The target was a PolC-type DNA polymerase III from Bacteroidota, possibly a single domain of it: MGNFAAIDFETATAYHPCSVGIVTVENGIIVDEFVTLIKPPNNTYSPFTIAVHGIRPDQTINAKSFLEVFPEIQKRLKNRIVVAHNESFDRNVLIKSMALYGLDYESLNINSRWECTVKIYRAKGIKPTKLSDCCREMKIDLNHHEALSDARACAKLFLKK

The starting design was a 76-residue minibinder: MSKKTKEKVMEKVLEFVEGELDQDELLAAIREIIGAPKGIDLFVEVKDDGDEVGVYIEVEGNREAMEELIENLKKQ

The binder's second helix lay against target Asn86, Ser88 and Phe89, while acidic residues in that helix and the preceding loop paired with target Lys119, Arg122 and Lys127. Its two strands covered target Ala14, Tyr15, Phe48 and Val52, with salt bridges to target Lys96 and Lys130. All structures and binding effects described here were computed, not measured.

The first variant changed binder aspartate 24 to alanine, glutamate 25 to aspartate and glutamate 45 to aspartate, and was predicted to destabilize the complex severely. Asp24 had bonded to target Ser88 and Lys119, Glu25 had paired with target Arg122, and Glu45 had rested on target Phe48. With one carboxylate removed and two drawn closer to the backbone, the binder could not be placed reliably. The starting design remained the current lead.

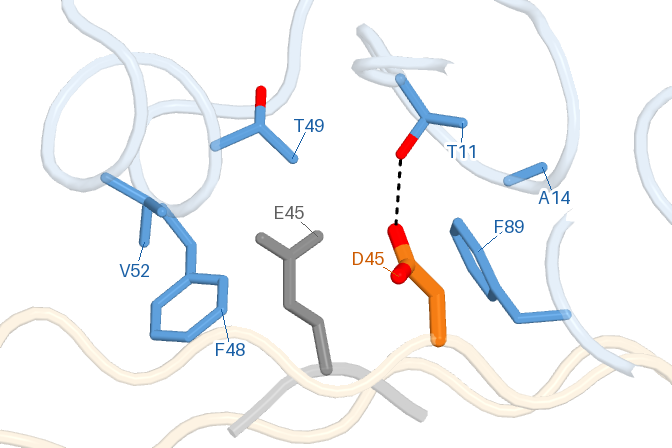
Glutamate 45 to aspartate is shown near target Phe48 and Thr49, with the old side chain gray, the new one orange and target residues blue. Only one of the repeated predictions is pictured each time, with dashes for its possible hydrogen bonds; the text counts only contacts that most of the models share.

Changing glutamine 23 to tryptophan and glutamate 45 to asparagine was expected to help, and this variant became the current lead. Trp23 kept the backbone hydrogen bond to target Asn86 and the packing against Asn86 and Phe89, while Asn45 stayed on target Phe48. Elsewhere, binder Glu20 and Leu42 lost their bonds to target Lys127 and Tyr15, but binder Asp24 no longer sat near the like charge of target Glu87. A broad indole beside Phe89 and a neutral amide beside Phe48 both made chemical sense, though their contributions could not be separated.

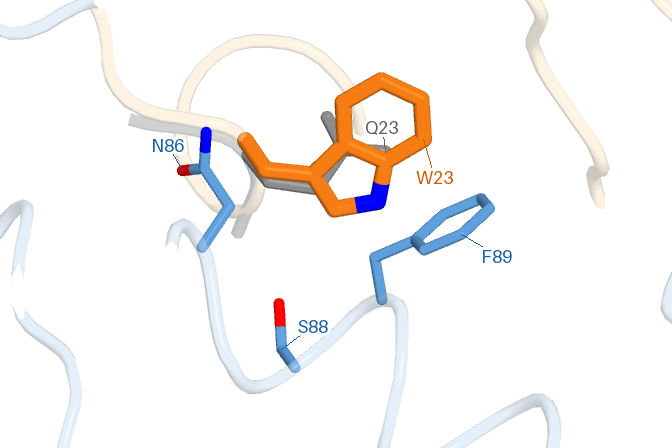
Glutamine 23 to tryptophan is shown with target Asn86, Ser88 and Phe89.

Glutamate 58 to histidine left predicted binding about the same and was not kept. The histidine still touched target Ala14 but gave up the glutamate's hydrogen bonds to target Thr13 and the Ala14 backbone. Either those bonds were worth little, or the return of the salt bridge from binder Glu20 to target Lys127 made up for them.

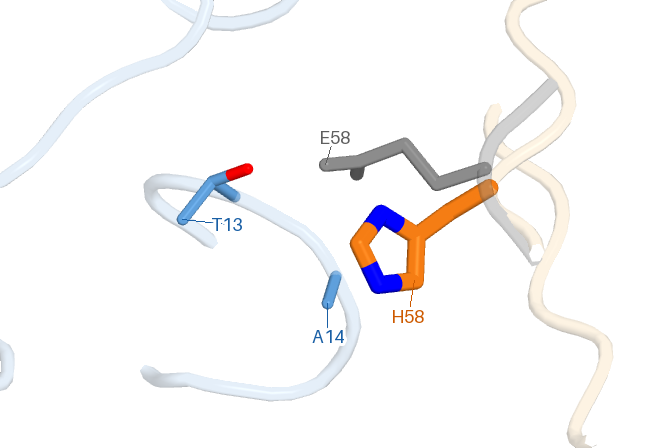
Glutamate 58 to histidine appears beside target Thr13 and Ala14.

Valine 46 to tyrosine, in the first strand, was expected to hurt. Either side chain only grazed target Phe48 and Val52, so the ring added bulk without useful packing. Binder Trp23 gained contact with target Tyr15 and binder Tyr56 lost target Ser46, but these shifts did not clearly explain the result.

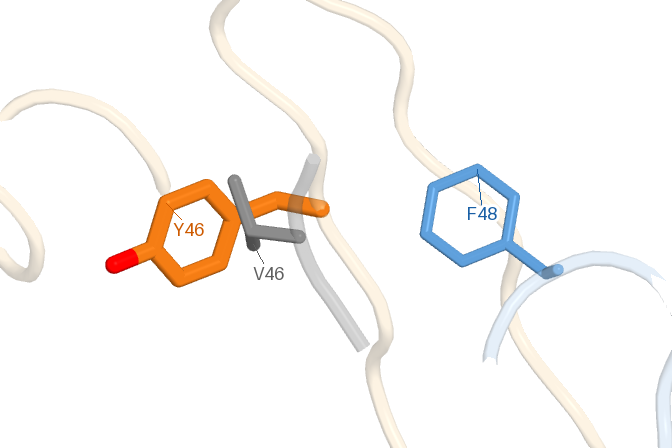
Valine 46 to tyrosine is drawn with target Phe48.

Together, glycine 19 to glutamate, lysine 47 to arginine and glutamate 58 to histidine were predicted to destabilize the complex. Glu19 reached target Pro128 and hydrogen-bonded to Thr129, which the glycine had hardly touched. Arg47 kept target Phe48 and Val52 but lost Ala51, and His58 again shed the glutamate's hydrogen bonds. Since His58 alone had been neutral, suspicion fell on the other two substitutions.

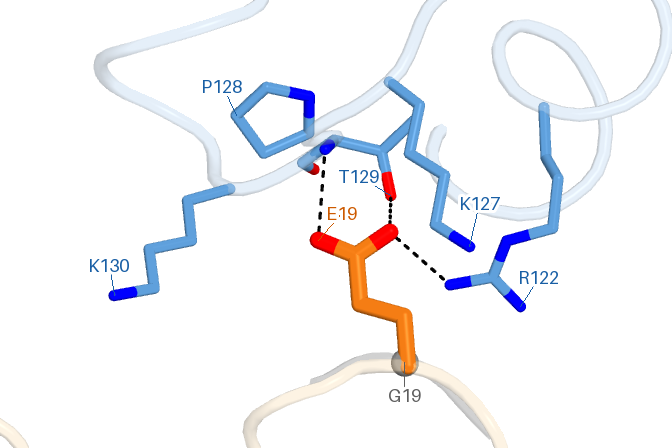
Glycine 19 to glutamate is shown near target Pro128 and Thr129, with the old binder laid onto the new pose.

A variant combining phenylalanine 16 to glutamine, aspartate 22 to tryptophan and valine 46 to tyrosine was expected to hurt badly. Phe16 had brushed target Asn86, and Asp22 had formed a salt bridge with target Arg122. No dependable binding arrangement emerged, so there were no new contacts to interpret, although Tyr46 had already been unfavorable alone.

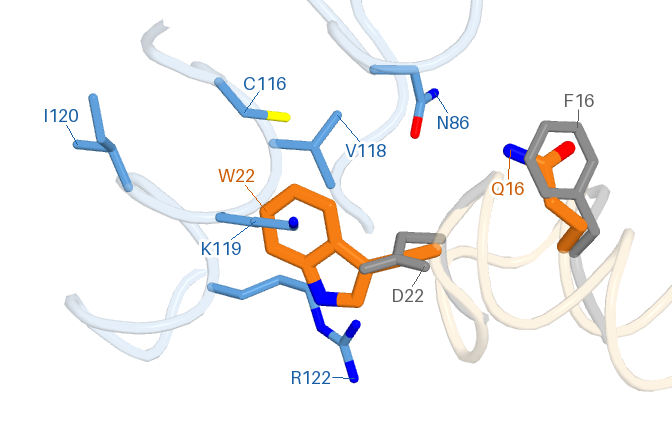
Aspartate 22 to tryptophan and phenylalanine 16 to glutamine are shown near target Asn86, Lys119 and Arg122, with the variant laid onto the earlier design's pose.

Asparagine 45 to aspartate was predicted to destabilize the complex greatly. The side chain moved from target Phe48 to Thr49, and on the neighboring strand binder Tyr56 lost target Ser46 while Glu58 lost its hydrogen bonds to target Thr13 and Ala14. Asparagine and aspartate have nearly the same shape, so the likely cost was holding a charge on a short side chain near an aromatic surface. The original, longer glutamate may have reached water more easily.

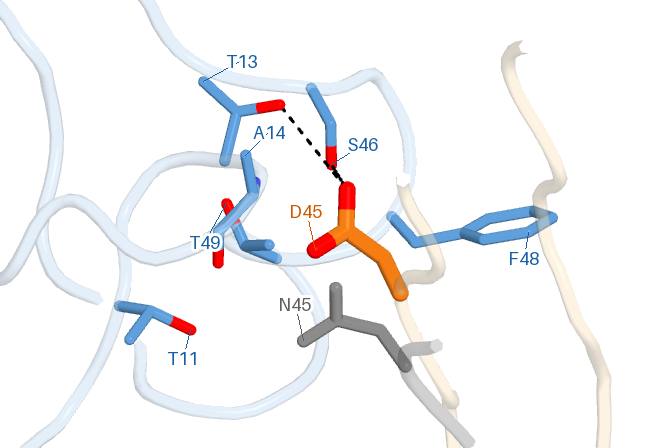
Asparagine 45 to aspartate is shown among target Thr13, Ala14, Phe48 and Thr49.

Leucine 27 to arginine, tyrosine 56 to asparagine and glutamate 58 to asparagine were jointly predicted to stabilize the complex, and all three passed into the current lead. Asn56 kept target Phe48 but let go of Ser46, and Asn58 kept target Ala14 without the former hydrogen bonds. Leu27 had made no steady contact, whereas Arg27 approached target Lys96, hardly an attractive pairing. Binder Asn45, however, gained a hydrogen bond to target Thr11, so smaller neighbors may have let the sheet settle better.

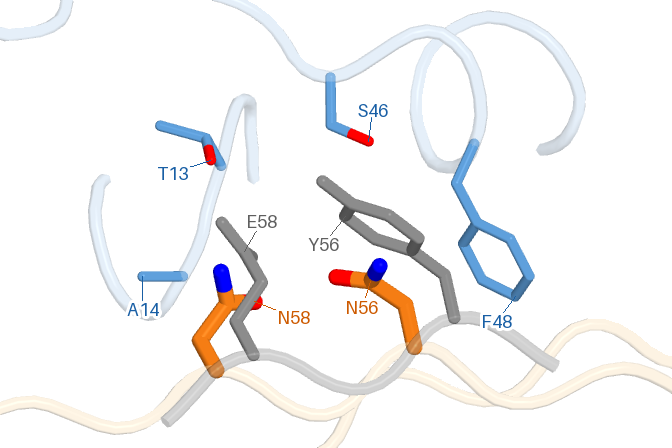
Glutamate 58 to asparagine and tyrosine 56 to asparagine appear with target Thr13, Ala14, Ser46 and Phe48.

On this background, glycine 19 to aspartate was expected to hurt. The glycine's backbone hydrogen bond to target Arg122 gave way to contact with target Pro128 and hydrogen bonds to Thr129, and binder Phe16 came off target Asn86. As with glutamate here, new bonds brought no predicted benefit, perhaps because the loop depended on glycine's backbone freedom.

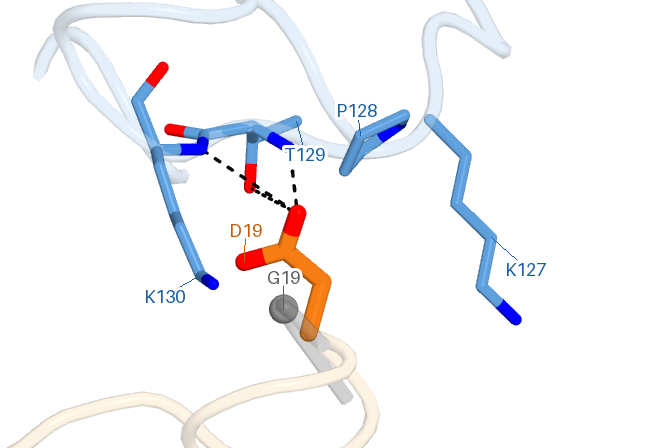
Glycine 19 to aspartate is drawn beside target Lys127, Pro128, Thr129 and Lys130.

Glutamate 20 to glutamine made no appreciable difference to predicted stability, and the current lead stood. A backbone hydrogen bond to target Arg122 faded to a glancing contact, while binder Asn45 picked up target Thr49. The charge at this loop position seemed dispensable.

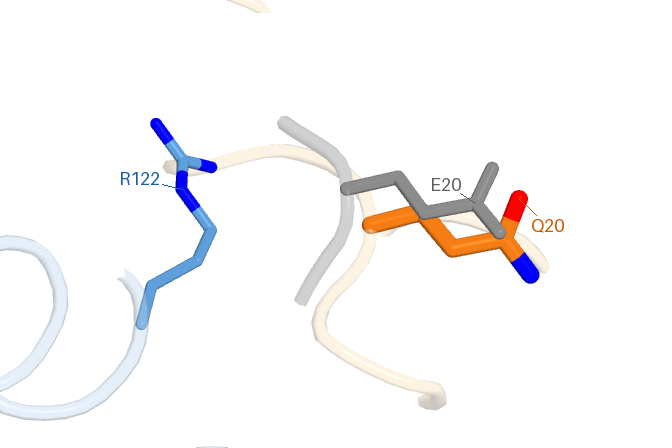
Glutamate 20 to glutamine is shown with target Arg122.

Reverting tryptophan 23 to glutamine and asparagine 56 to tyrosine, along with changing asparagine 45 to methionine, was expected to hurt a great deal. Gln23 lacked the contacts that the indole by then made with target Ser88 and Asn92. Met45 spread over target Phe48, Thr49 and Val52 but forfeited hydrogen bonds to Thr11 and the Ala14 backbone. Binder Tyr56 bonded to that backbone instead and regained target Ser46, apparently without making up the losses.

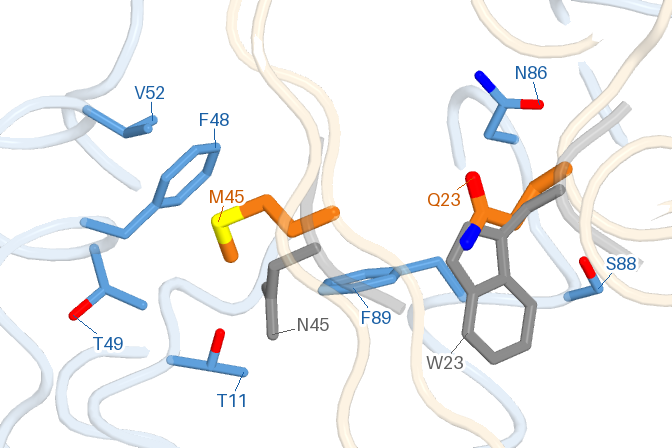
Asparagine 45 to methionine and tryptophan 23 to glutamine are shown with target Thr11, Phe48, Asn86 and Phe89.

The prediction for phenylalanine 16 to tyrosine, lysine 47 to tryptophan and valine 55 to isoleucine was a less stable complex. Tyr16 loosened against target Asn86, Ile55 lost a marginal contact with target Phe48, and Trp47 held Phe48 but not Val52. Binder Asn45 also left Phe48, and binder Asp22 lost a salt bridge to target Lys119. Lysine's flexible methylene chain may have fitted better than a rigid ring, but that substitution was not tested alone.

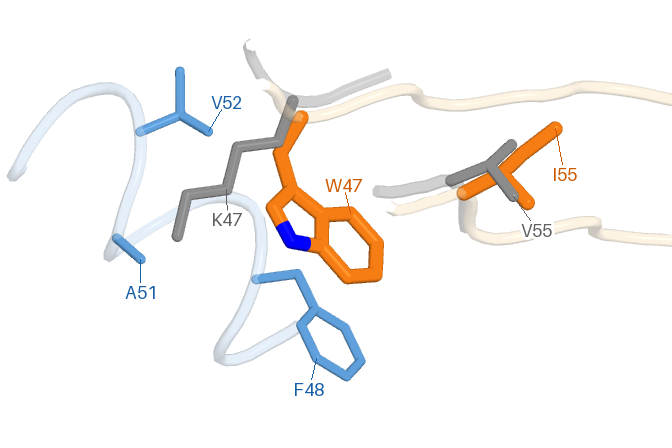
Lysine 47 to tryptophan and valine 55 to isoleucine appear near target Phe48, Ala51 and Val52.

Aspartate 22 to leucine was expected to help and was carried into the current lead. The aspartate had paired with target Lys119, whereas the leucine nestled against target Val118, Lys119 and Arg122. Lysine and arginine have long hydrocarbon stems, and beside a valine these can form a nonpolar ledge. Covering it was probably worth more than an exposed salt bridge.

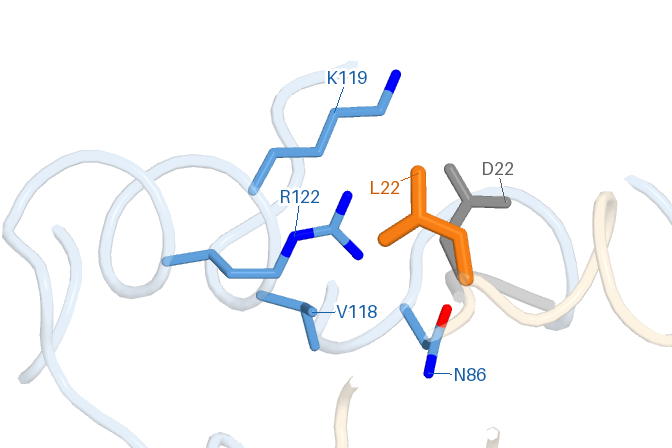
Aspartate 22 to leucine is shown against target Val118, Lys119 and Arg122.

With glutamate 25 to leucine and glutamate 60 to arginine, the complex was predicted to be far less stable. Glu25 had only skimmed target Arg122 and Glu60 had no persistent partner, yet the variant could not be positioned with confidence. Direct contacts did not explain this, though losing negative charge near a basic site may have contributed.

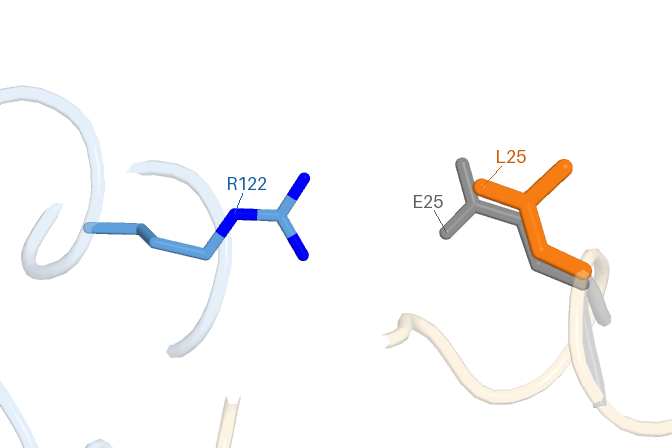
Glutamate 25 to leucine is shown near target Arg122, with the variant laid onto the earlier design's pose.

By itself, phenylalanine 16 to tyrosine was expected neither to help nor to hurt, and was not adopted. A faint contact with target Asn86 became a hydrogen bond, which may merely have replaced one to water. This suggested that Tyr16 had not been the main liability when it accompanied Trp47 and Ile55.

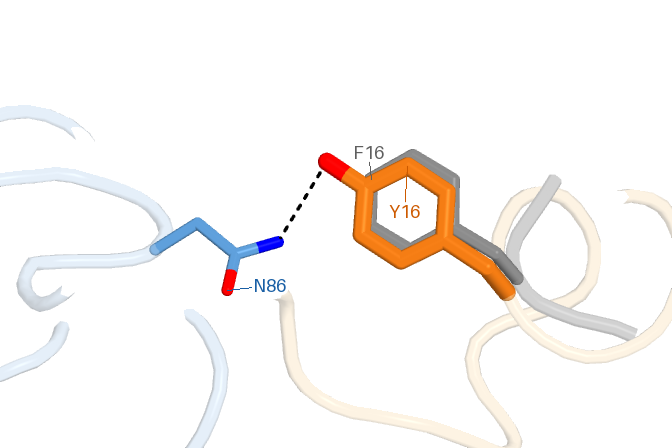
Phenylalanine 16 to tyrosine is drawn with target Asn86.

Leucine 22 to tyrosine, aspartate 24 to histidine and valine 55 to isoleucine were predicted to destabilize the complex sharply. They removed the leucine from the ledge at target Val118 and the aspartate that lay against target Ser88 and paired with Arg91, while Val55 had been peripheral. The modelled placement was too uncertain to show what the replacements did.

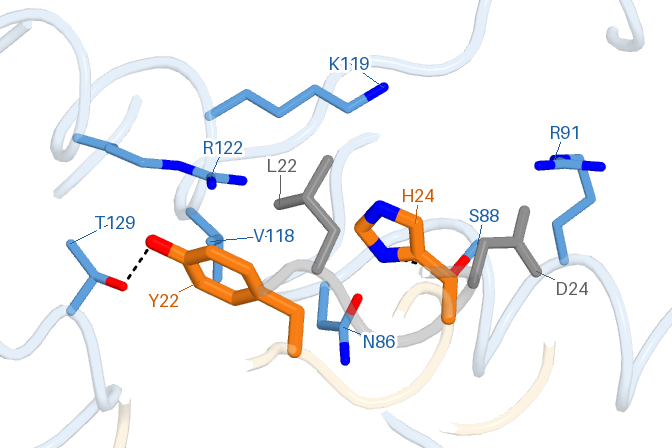
Leucine 22 to tyrosine and aspartate 24 to histidine appear with target Ser88, Arg91, Val118 and Lys119.

Changing leucine 22 to isoleucine, aspartate 24 to glutamate and phenylalanine 43 to isoleucine was expected to hurt severely. Ile22 no longer reached target Arg122. Glu24 exchanged target Arg91 for Lys119 and came close to the like charge of target Glu87. Ile43 retained only target Ala14, where the ring had also spanned Tyr15, Phe89 and Val93. Each substitution preserved charge or hydrophobicity but changed the fit, and any of them could have contributed.

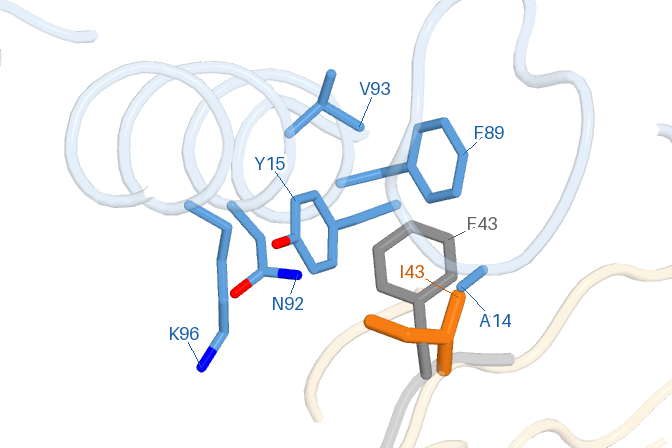
Phenylalanine 43 to isoleucine is shown among target Ala14, Tyr15, Phe89 and Val93.

The best design was the one that introduced Leu22, having inherited Trp23, Arg27, Asn45, Asn56 and Asn58. Its interface was modelled with confidence, and it was predicted to bind far better than the starting design.

Its sequence was: MSKKTKEKVMEKVLEFVEGELLWDELRAAIREIIGAPKGIDLFVNVKDDGDEVGVNINVEGNREAMEELIENLKKQ

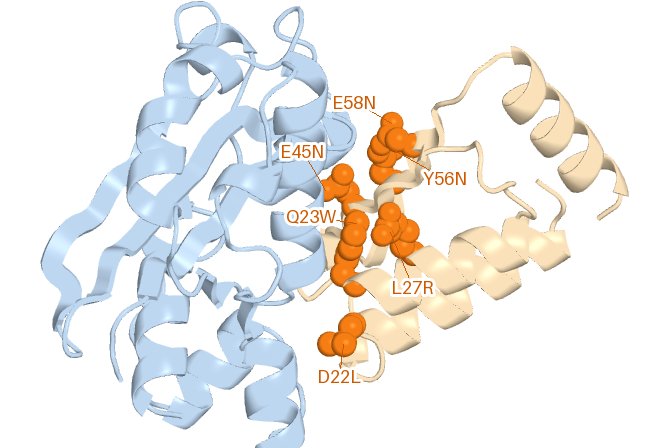
The whole final complex is shown with the target pale blue, the binder pale orange and side chains that differ from the start as orange spheres.

Around the binder's second helix, the predictions favored leucine at 22 against target Val118, Lys119 and Arg122, and a large aromatic at 23 across target Asn86, Ser88, Phe89 and Asn92. They also favored keeping aspartate at 24, beside target Ser88 and Arg91. On the strands, they preferred phenylalanine at 43 against target Tyr15, Phe89 and Val93, a small neutral amide at 45 between target Thr11 and Phe48, and lysine at 47 along target Phe48 and Val52. Asparagines at 56 and 58 were favored as a set with Arg27, which hydrogen-bonded to target Asn92 in the final model. The evidence for positions 23, 24, 27, 43, 47 and 56 came only from combined substitutions, and the salt bridges from binder Asp41 and Asp48 to target Lys96 and Lys130 were never tested.

The predictions argued against aspartate at binder position 45, an acid in place of Gly19, tyrosine at 46, and replacing Glu25 and Glu60 together with leucine and arginine. Overall, they favored side chains that fitted the target's nonpolar surfaces, including the stems of its basic residues, over those that simply added hydrogen bonds at the rim.